# Designing a minibinder against a Nosematidae proteasome alpha-type protein

The target is a proteasome alpha-type subunits domain-containing protein from Nosematidae, or possibly one domain of it.

Target sequence: MSSNTFSEEGRLLQTEYAIKNVAKGGTIIGLVCTDGIILLGINKTELVDENEKIYKINPNVYISVCGLFGDAMLLKKYGQIKAQEFLEEFDYDCNIDRICQYISEKKQFFTQCNNTRPFGISFLYAGHVKNNYKLCSTDPSGTLNEWKGVCFGENEDGINNGLKNDLPDEDLDLEKGTLELFKILSKLTECNSKDYKKYEILHYKINGTRFLSFDEIEKILQKVEEEKFKK

Starting binder sequence: SSSADRDAEEIFLFGMLAAVDAEDLDEVYALFEEAAGSNMSSPMAAAAEFIKRLLDLAERGEISFSELFRQFTDSDPFDAFLRRN

Modelled complex:
């Protein structure tokens, strides 16, 4: 860990390096749809014993993580504990705005104090406020942003360009949105239906949040492959 | 103890966990030596003791370092450390 010998300019450089290193992490994508939010994560290993990208914070909020796994687990646990403390104090589960603020403030603290380093992790948060779906992010500096759709990690520039330019003009529900995400991915990476196990996909939905099964993911990948061969 | 003392313990413990995650054993042991010379709260002492037990297991080959990290972050001592008030 760096000592207190760094100048303010050196502290800013550490944060910039952390942000750039997140772009090397396994891809995460979020997209707000008419009936929910898609969180999609790509595991860098071919075999996954358990979820590596997508986690529940409380009943109202799920996250996806990109960057250093250890930092992600620390901050995930911190968020879960803060959410539980809120529930114990106020007798209702806190919403995405509160969770984002807790994590943002913790990240900011670790960029400002001596004897610390920035967390090397970006989070995407899926939640809702008064029945409006909300997708937010915090980067290593703790900067909080809200999105309609966004990607962090490997291939983020190309995928973000696809999210901006390649989605159809119509409203997308969760099913159509998931297919469109894979179409974007297939232009930038190999989307082989045999590799279905490297994906984690959550459909965030008020009173209906679920992970897609491997069978579902495989079928979507097959559909994308079939559309390629028809051309 | 004060809010500043709790913040200092958090920074120290998170730094130790980062060193464990990186498998930087020289740094881990240096941090344990620094902790031994400090006045620790009860939650901090319990967390540090549990990390030390897990580290001993990992050095004996009974668990991996990634398994050490996961077991600690899911543990009661870590929950208690994060909750302390």
């Amino acid at each position: 860990m760096s000592s207190n010998t760094f100048s303010e300019e050196g502290r800013l450089l550490q944060t910039e390096y952390a942000i750039k290193n997140v772009a090397k992490g396994g891809t995460i994508i979020g997209l707000v749809c008419t009936d929910g939010i898609i969180l999609l994560g790509i595991n860098k290993t071919e075999l996954v014993d358990e979820n590596e990208k997508i986690y529940k914070i409380n009943p109202n909020v799920y996250i996806s993580v990109c960057g250093l796994f250890g930092d992600a687990m620390l901050l995930k646990k911190y968020g879960q504990i803060k959410a539980q403390e809120f529930l114990e104090e106020f007798d209702y589960d806190c919403n995405i705005d509160r969770i984002c603020q807790y994590i943002s403030e913790k990240k900011q603290f670790f960029t400002q104090c001596n004897n610390t380093r920035p967390f090397g992790i970006s989070f995407l948060y899926a939640g809702h406020v008064k029945n409006n779906y909300k997708l937010c992010s915090t980067d290593p500096s703790g900067t909080l942003n809200e999105w309609k759709g966004v990607c962090f990690g490997e291939n983020e520039d190309g995928i973000n360009n696809g999210l901006k330019n390649d989605l159809p003009d119509e409203d997308l529900d969760l099913e159509k949105g998931t297919l469109e995400l894979f179409k974007i991915l297939s232009k930038l990476t190999e989307c082989n239906s045999k590799d279905y196990k490297k994906y984690e996909i959550l459909h965030y939905k008020i009173n209906g949040t679920r992970f897609l099964s491997f069978d579902e993911i495989e079928k979507i990948l097959q559909k994308v492959e079939e559309e390629k061969f028809k051309k | 103890s004060s809010s500043a003392d709790r913040d200092a313990e958090e920074i120290f413990l998170f730094g130790m966990l980062a060193a464990v995650d990186a498998e930087d054993l020289d740094e881990v042991y240096a941090l344990f030596e620094e902790a031994a010379g400090s006045n620790m709260s009860s939650p901090m002492a319990a967390a540090a003791e549990f990390i030390k037990r897990l580290l001993d297991l990992a050095e004996r080959g009974e668990i991996s370092f990634s398994e050490l990290f996961r077991q600690f972050t899911d543990s009661d001592p870590f929950d208690a450390f994060l909750r302390r008030n």

All structures and outcomes here are computed predictions, untested by experiment.

Variant 1. What happens when binder helix 4 takes two swaps, F to S at position 69 and R to G at position 70? The phenylalanine rests on target G70 and L74, and the arginine forms a salt bridge with target E50.

Result: The pair is predicted to be deleterious. The binder cannot be placed reliably, perhaps because two small residues leave helix 4 little grip. The starting design remains the template, the leading design on which each variant is built and against which it is judged.

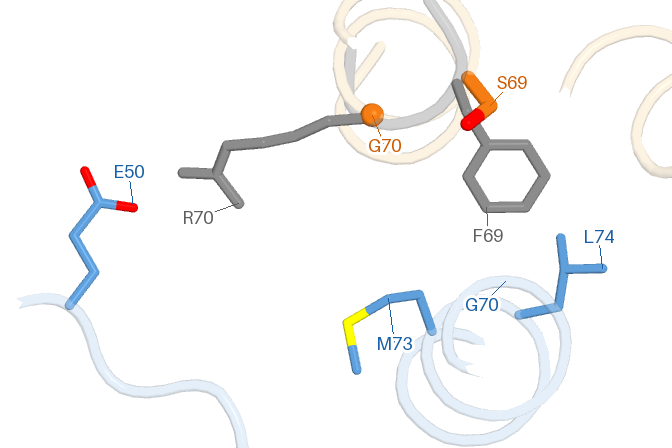
Binder F to S at position 69 and R to G at position 70, with old side chains gray, new ones orange, and target E50, G70, M73 and L74 blue. These views use one predicted model apiece and draw its polar contacts as dashes; some don't hold up in repeat predictions, and the text doesn't count them.

Variant 2. How does binder helix 1 respond to E to L at position 10 and L to V at position 17? The glutamate lies against target K106 in a salt bridge, and the leucine touches target L74.

Result: A much weaker binder is expected, with no dependable pose. Losing the charge pair may matter, but this variant alone cannot separate the swaps.

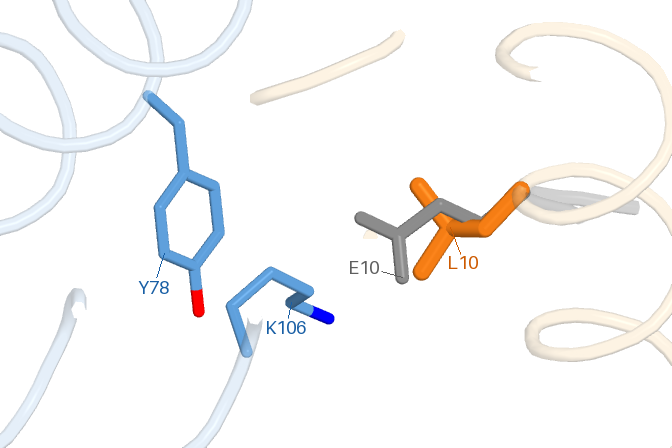
Binder E to L at position 10, beside target Y78 and K106.

Variant 3. What about E to Q at position 10 with A to Y at position 18? In helix 1, the glutamate pairs with target K106, while the alanine only grazes target R117.

Result: The modelled interface deteriorates sharply, and the pose is uncertain. Glutamine removes a charge and tyrosine adds bulk, and either could be responsible.

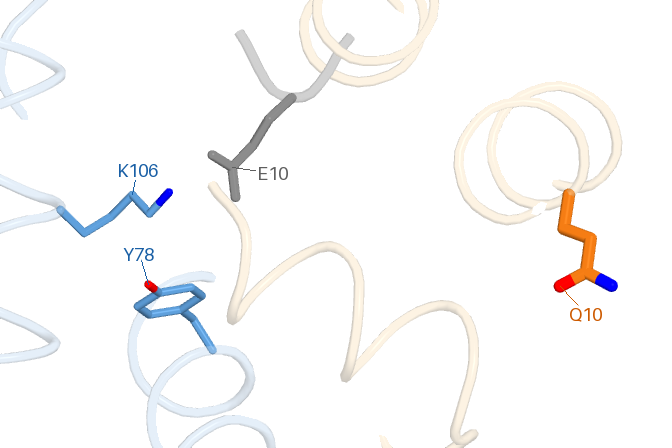
Binder E to Q at position 10, overlaid on the template's pose near target Y78 and K106.

Variant 4. What does R to M at position 70 do, given this helix 4 arginine's salt bridge with target E50?

Result: The swap is predicted to be neutral and is not kept. Methionine settles against target F69 and M73, so nonpolar contact may make up for the lost charge pair.

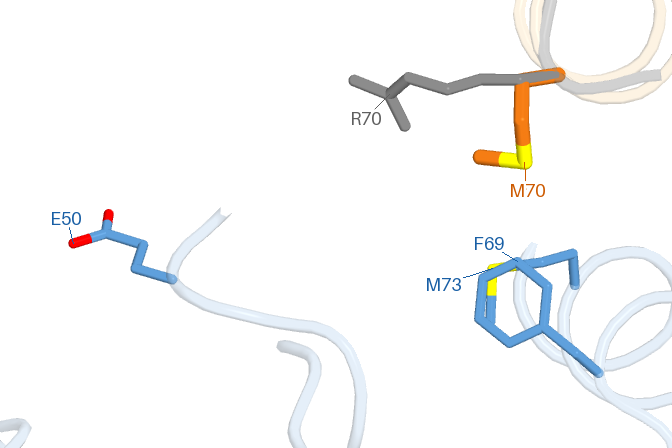
Binder R to M at position 70, with target E50, F69 and M73.

Variant 5. How does helix 5 fare with D to E at position 79 and L to E at position 82? The aspartate forms a salt bridge with target K77 and touches I81, while the leucine sits against target K77, Y78 and I81.

Result: Predicted binding is about the same, and the template stays. Neither glutamate keeps a lasting target contact, and the binder adopts a different pose, so the tie says little about whether the original site accepts them.

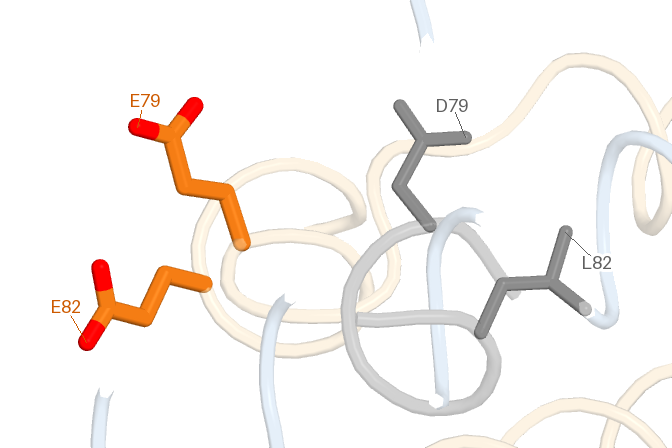
Binder D to E at position 79 and L to E at position 82, with the old binder overlaid on the new pose.

Variant 6. What follows from L to V at position 17 alone? This helix 1 leucine contacts target L74.

Result: The modelled interface improves greatly, and this variant becomes the template. Valine touches target G70 as well as L74. Binder D21 gains contact with target L68 and G70 and a hydrogen bond to the backbone of target D71, although binder R83 loses its salt bridge with target E88. The shorter side chain may let helix 1 sit closer. In hindsight, the position 10 swap is the likelier problem in variant 2.

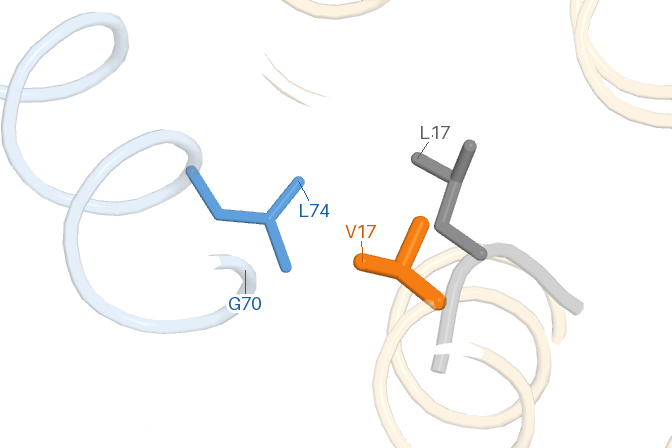
Binder L to V at position 17, against target G70 and L74.

Variant 7. What comes of D to R at position 24 with L to F at position 82? The aspartate lies in a loop without lasting target contact, and the helix 5 leucine meets target K77, Y78 and I81.

Result: This combination is predicted to be strongly deleterious. Arginine finds no stable partner, and phenylalanine keeps target Y78 and I81 but loses K77. Packing also lapses between binder E10 and target K106, and between binder R83 and target I81. The ring may fit poorly, though the charge reversal could contribute.

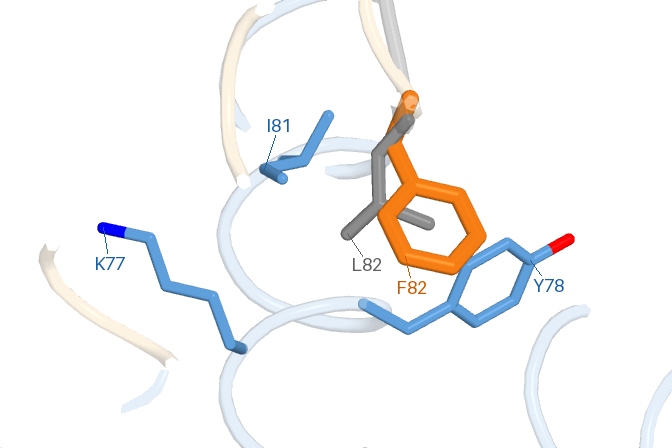
Binder L to F at position 82, with target K77, Y78 and I81.

Variant 8. How do A to V at position 48 and T to V at position 73 compare with the template? The helix 3 alanine has no regular target partner, while the helix 4 threonine touches target M73 and L74.

Result: The variant is expected to be a stronger binder, and both swaps enter the template. Binder V48 still lacks a target partner, while V73 adds target K77. Binder E10 gains target F110, but binder D21 gives up its gains from variant 6. Replacing threonine's hydroxyl with a methyl may suit this nonpolar patch, yet neither swap can be credited alone.

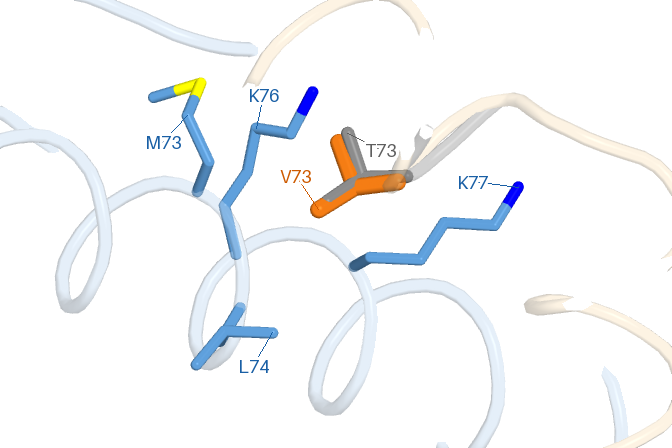
Binder T to V at position 73, among target M73, L74, K76 and K77.

Variant 9. What is the effect of R to L at position 70? The arginine now lies against target E50 and F69 and hydrogen bonds to the backbone of target N51.

Result: Predicted binding falls steeply. Leucine only brushes target F69. Binder D79 gains target I81, but binder E10, F14 and V17 lose target F110, L74 and G70, respectively. Since methionine is tolerated on an earlier template, reach and flexibility may matter more here than charge.

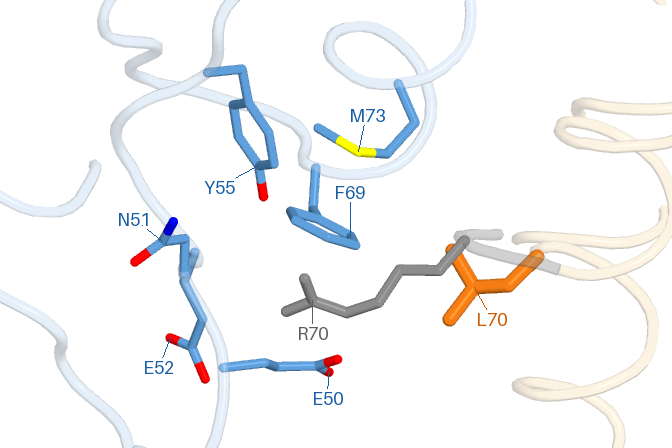
Binder R to L at position 70, near target E50, N51, Y55 and F69.

Variant 10. Where does E to Y at position 10 lead? The glutamate touches target F110 and K106, forming a salt bridge with the latter.

Result: The modelled interface deteriorates greatly. Tyrosine makes only glancing contact with target Y78, K106 and F110, and binder D21 ends up near the like charge of target D71. The ring seems to offer too little packing to repay the lost salt bridge.

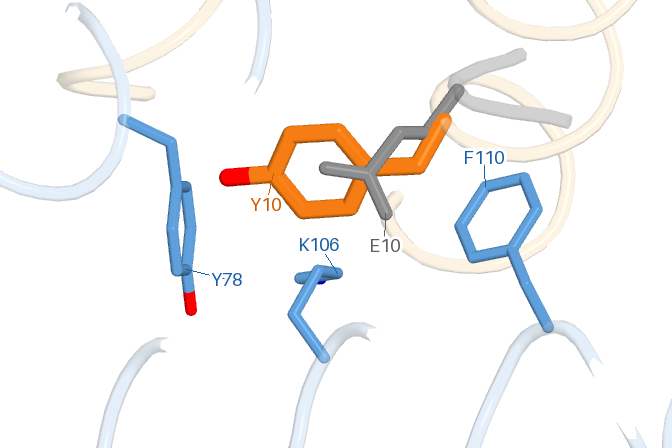
Binder E to Y at position 10, with target Y78, K106 and F110.

Variant 11. What does F to I at position 69 bring? This binder phenylalanine, in helix 4, now contacts the target's own F69, along with G70 and M73.

Result: The swap is predicted to be beneficial and joins the template. Isoleucine keeps the same partners, while binder D21 gains target F69 and G70 and binder A18 loses target R117. A more compact side chain that remains nonpolar may fit this surface more snugly.

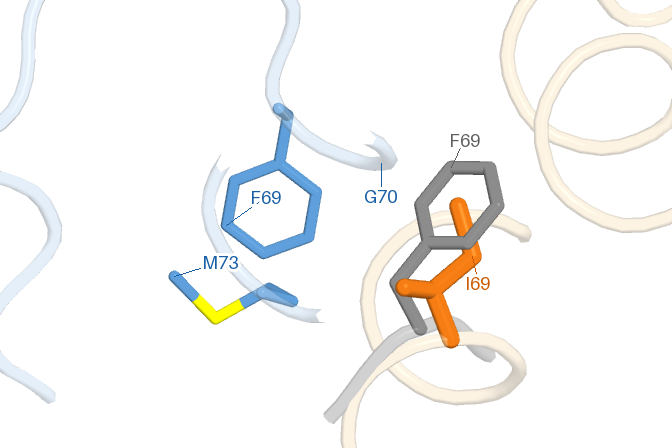
Binder F to I at position 69, against target F69, G70 and M73.

Variant 12. How does L to H at position 82 play out, where leucine nestles against target K77, Y78 and I81?

Result: A weaker binder is expected. Histidine holds target Y78 and I81 but, like phenylalanine, loses K77. A new salt bridge from binder D74 to target K77 and contact between binder F78 and target I81 do not compensate. In this pose, the site seems to prefer leucine to a ring.

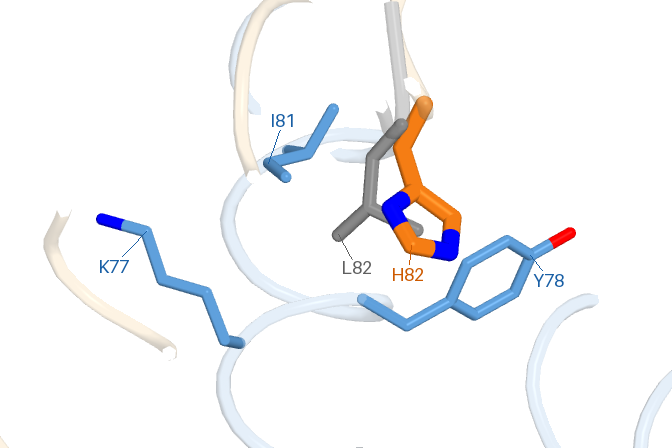
Binder L to H at position 82, beside target K77, Y78 and I81.

Variant 13. What happens with F to L at position 12 and V to T at position 73? The helix 1 phenylalanine has no persistent target contact, and the valine touches target M73, L74 and K77.

Result: Together the swaps are predicted to be neutral, so the template stands. Leucine likewise has no partner, and threonine keeps target M73 and L74 but drops K77. This casts doubt on position 73 as the sole source of the gain in variant 8.

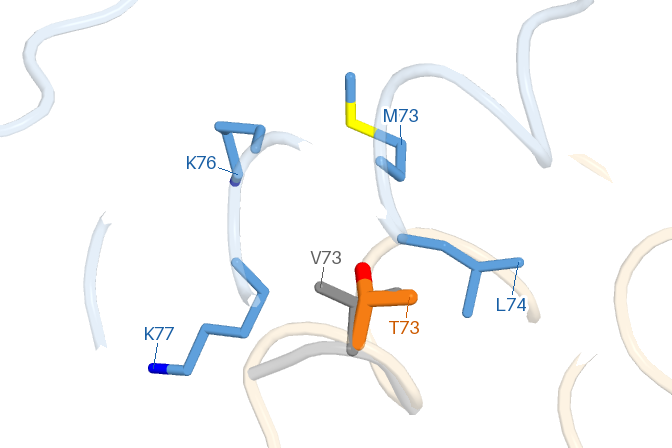
Binder V to T at position 73, with target M73, L74, K76 and K77.

Variant 14. What about E to W at position 10? The glutamate still touches target K106 and F110 and pairs with the lysine's charge.

Result: Expected binding hardly changes, and the swap is not kept. Tryptophan spreads across target L74, Y78, K106, F110 and F119. Binder I11 gains target C113 and N115, binder F14 trades target L74 for D71, and binder D79 loses its salt bridge with target K77. Broad packing, which tyrosine lacks here, may offset the lost charge pairs.

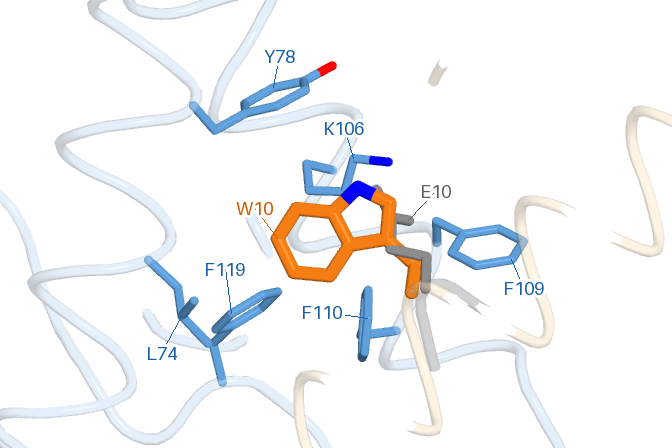
Binder E to W at position 10, among target L74, Y78, K106, F110 and F119.

Variant 15. How does R to M at position 83 fare? This helix 5 arginine touches target I81 and, in the current template, forms a salt bridge with target E88.

Result: The prediction is neutral, leaving the template unchanged. Methionine retains only the contact with target I81, suggesting that this salt bridge adds little.

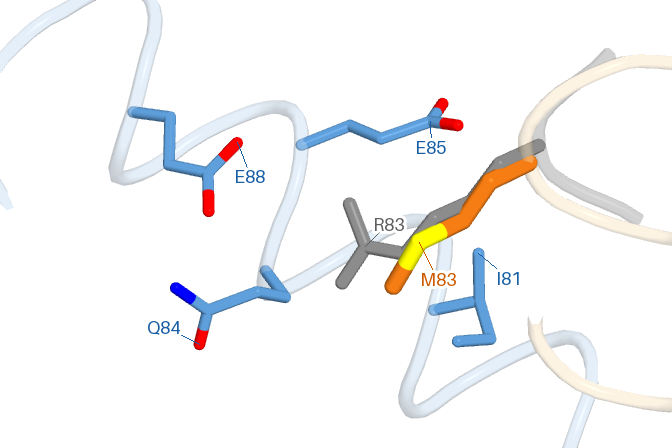
Binder R to M at position 83, near target I81, Q84, E85 and E88.

The best design overall is variant 11, expected to be a much stronger binder than the start. It carries L to V at position 17, A to V at position 48, F to I at position 69 and T to V at position 73.

Final sequence: SSSADRDAEEIFLFGMVAAVDAEDLDEVYALFEEAAGSNMSSPMAAAVEFIKRLLDLAERGEISFSELIRQFVDSDPFDAFLRRN

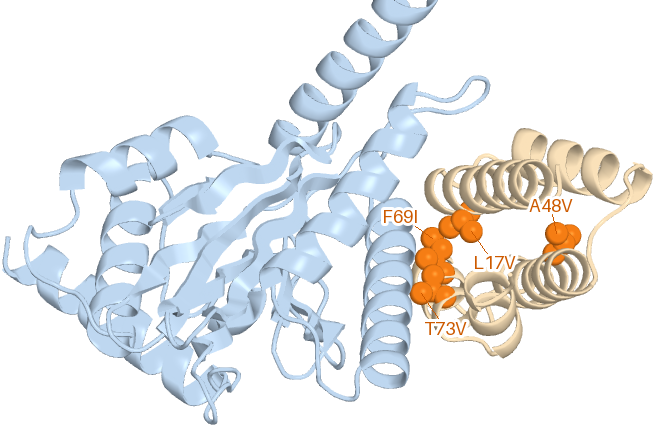
The final complex, with the target pale blue, the binder pale orange and side chains that differ from the start as orange spheres.

Against this target, the predictions favor a nonpolar face built from binder helices 1, 4 and 5. Binder I11 and F14 cover the area around target F110, and binder F78 rests on target L74 and K77, though no variant tests these residues. Near target G70, compact branched side chains are preferred: valine at binder position 17 and isoleucine at 69. Position 73 appears to accept valine or threonine, while leucine at 82 spans target K77, Y78 and I81.

Around that face, the predictions favor keeping a salt bridge unless good packing takes its place. Binder position 10 takes glutamate for target K106 or a broadly packed tryptophan, and positions 70 and 83 take long, flexible arginine or methionine. They argue against tyrosine and probably leucine at 10, leucine at 70, rings at 82, and shrinking positions 69 and 70 to very small residues together.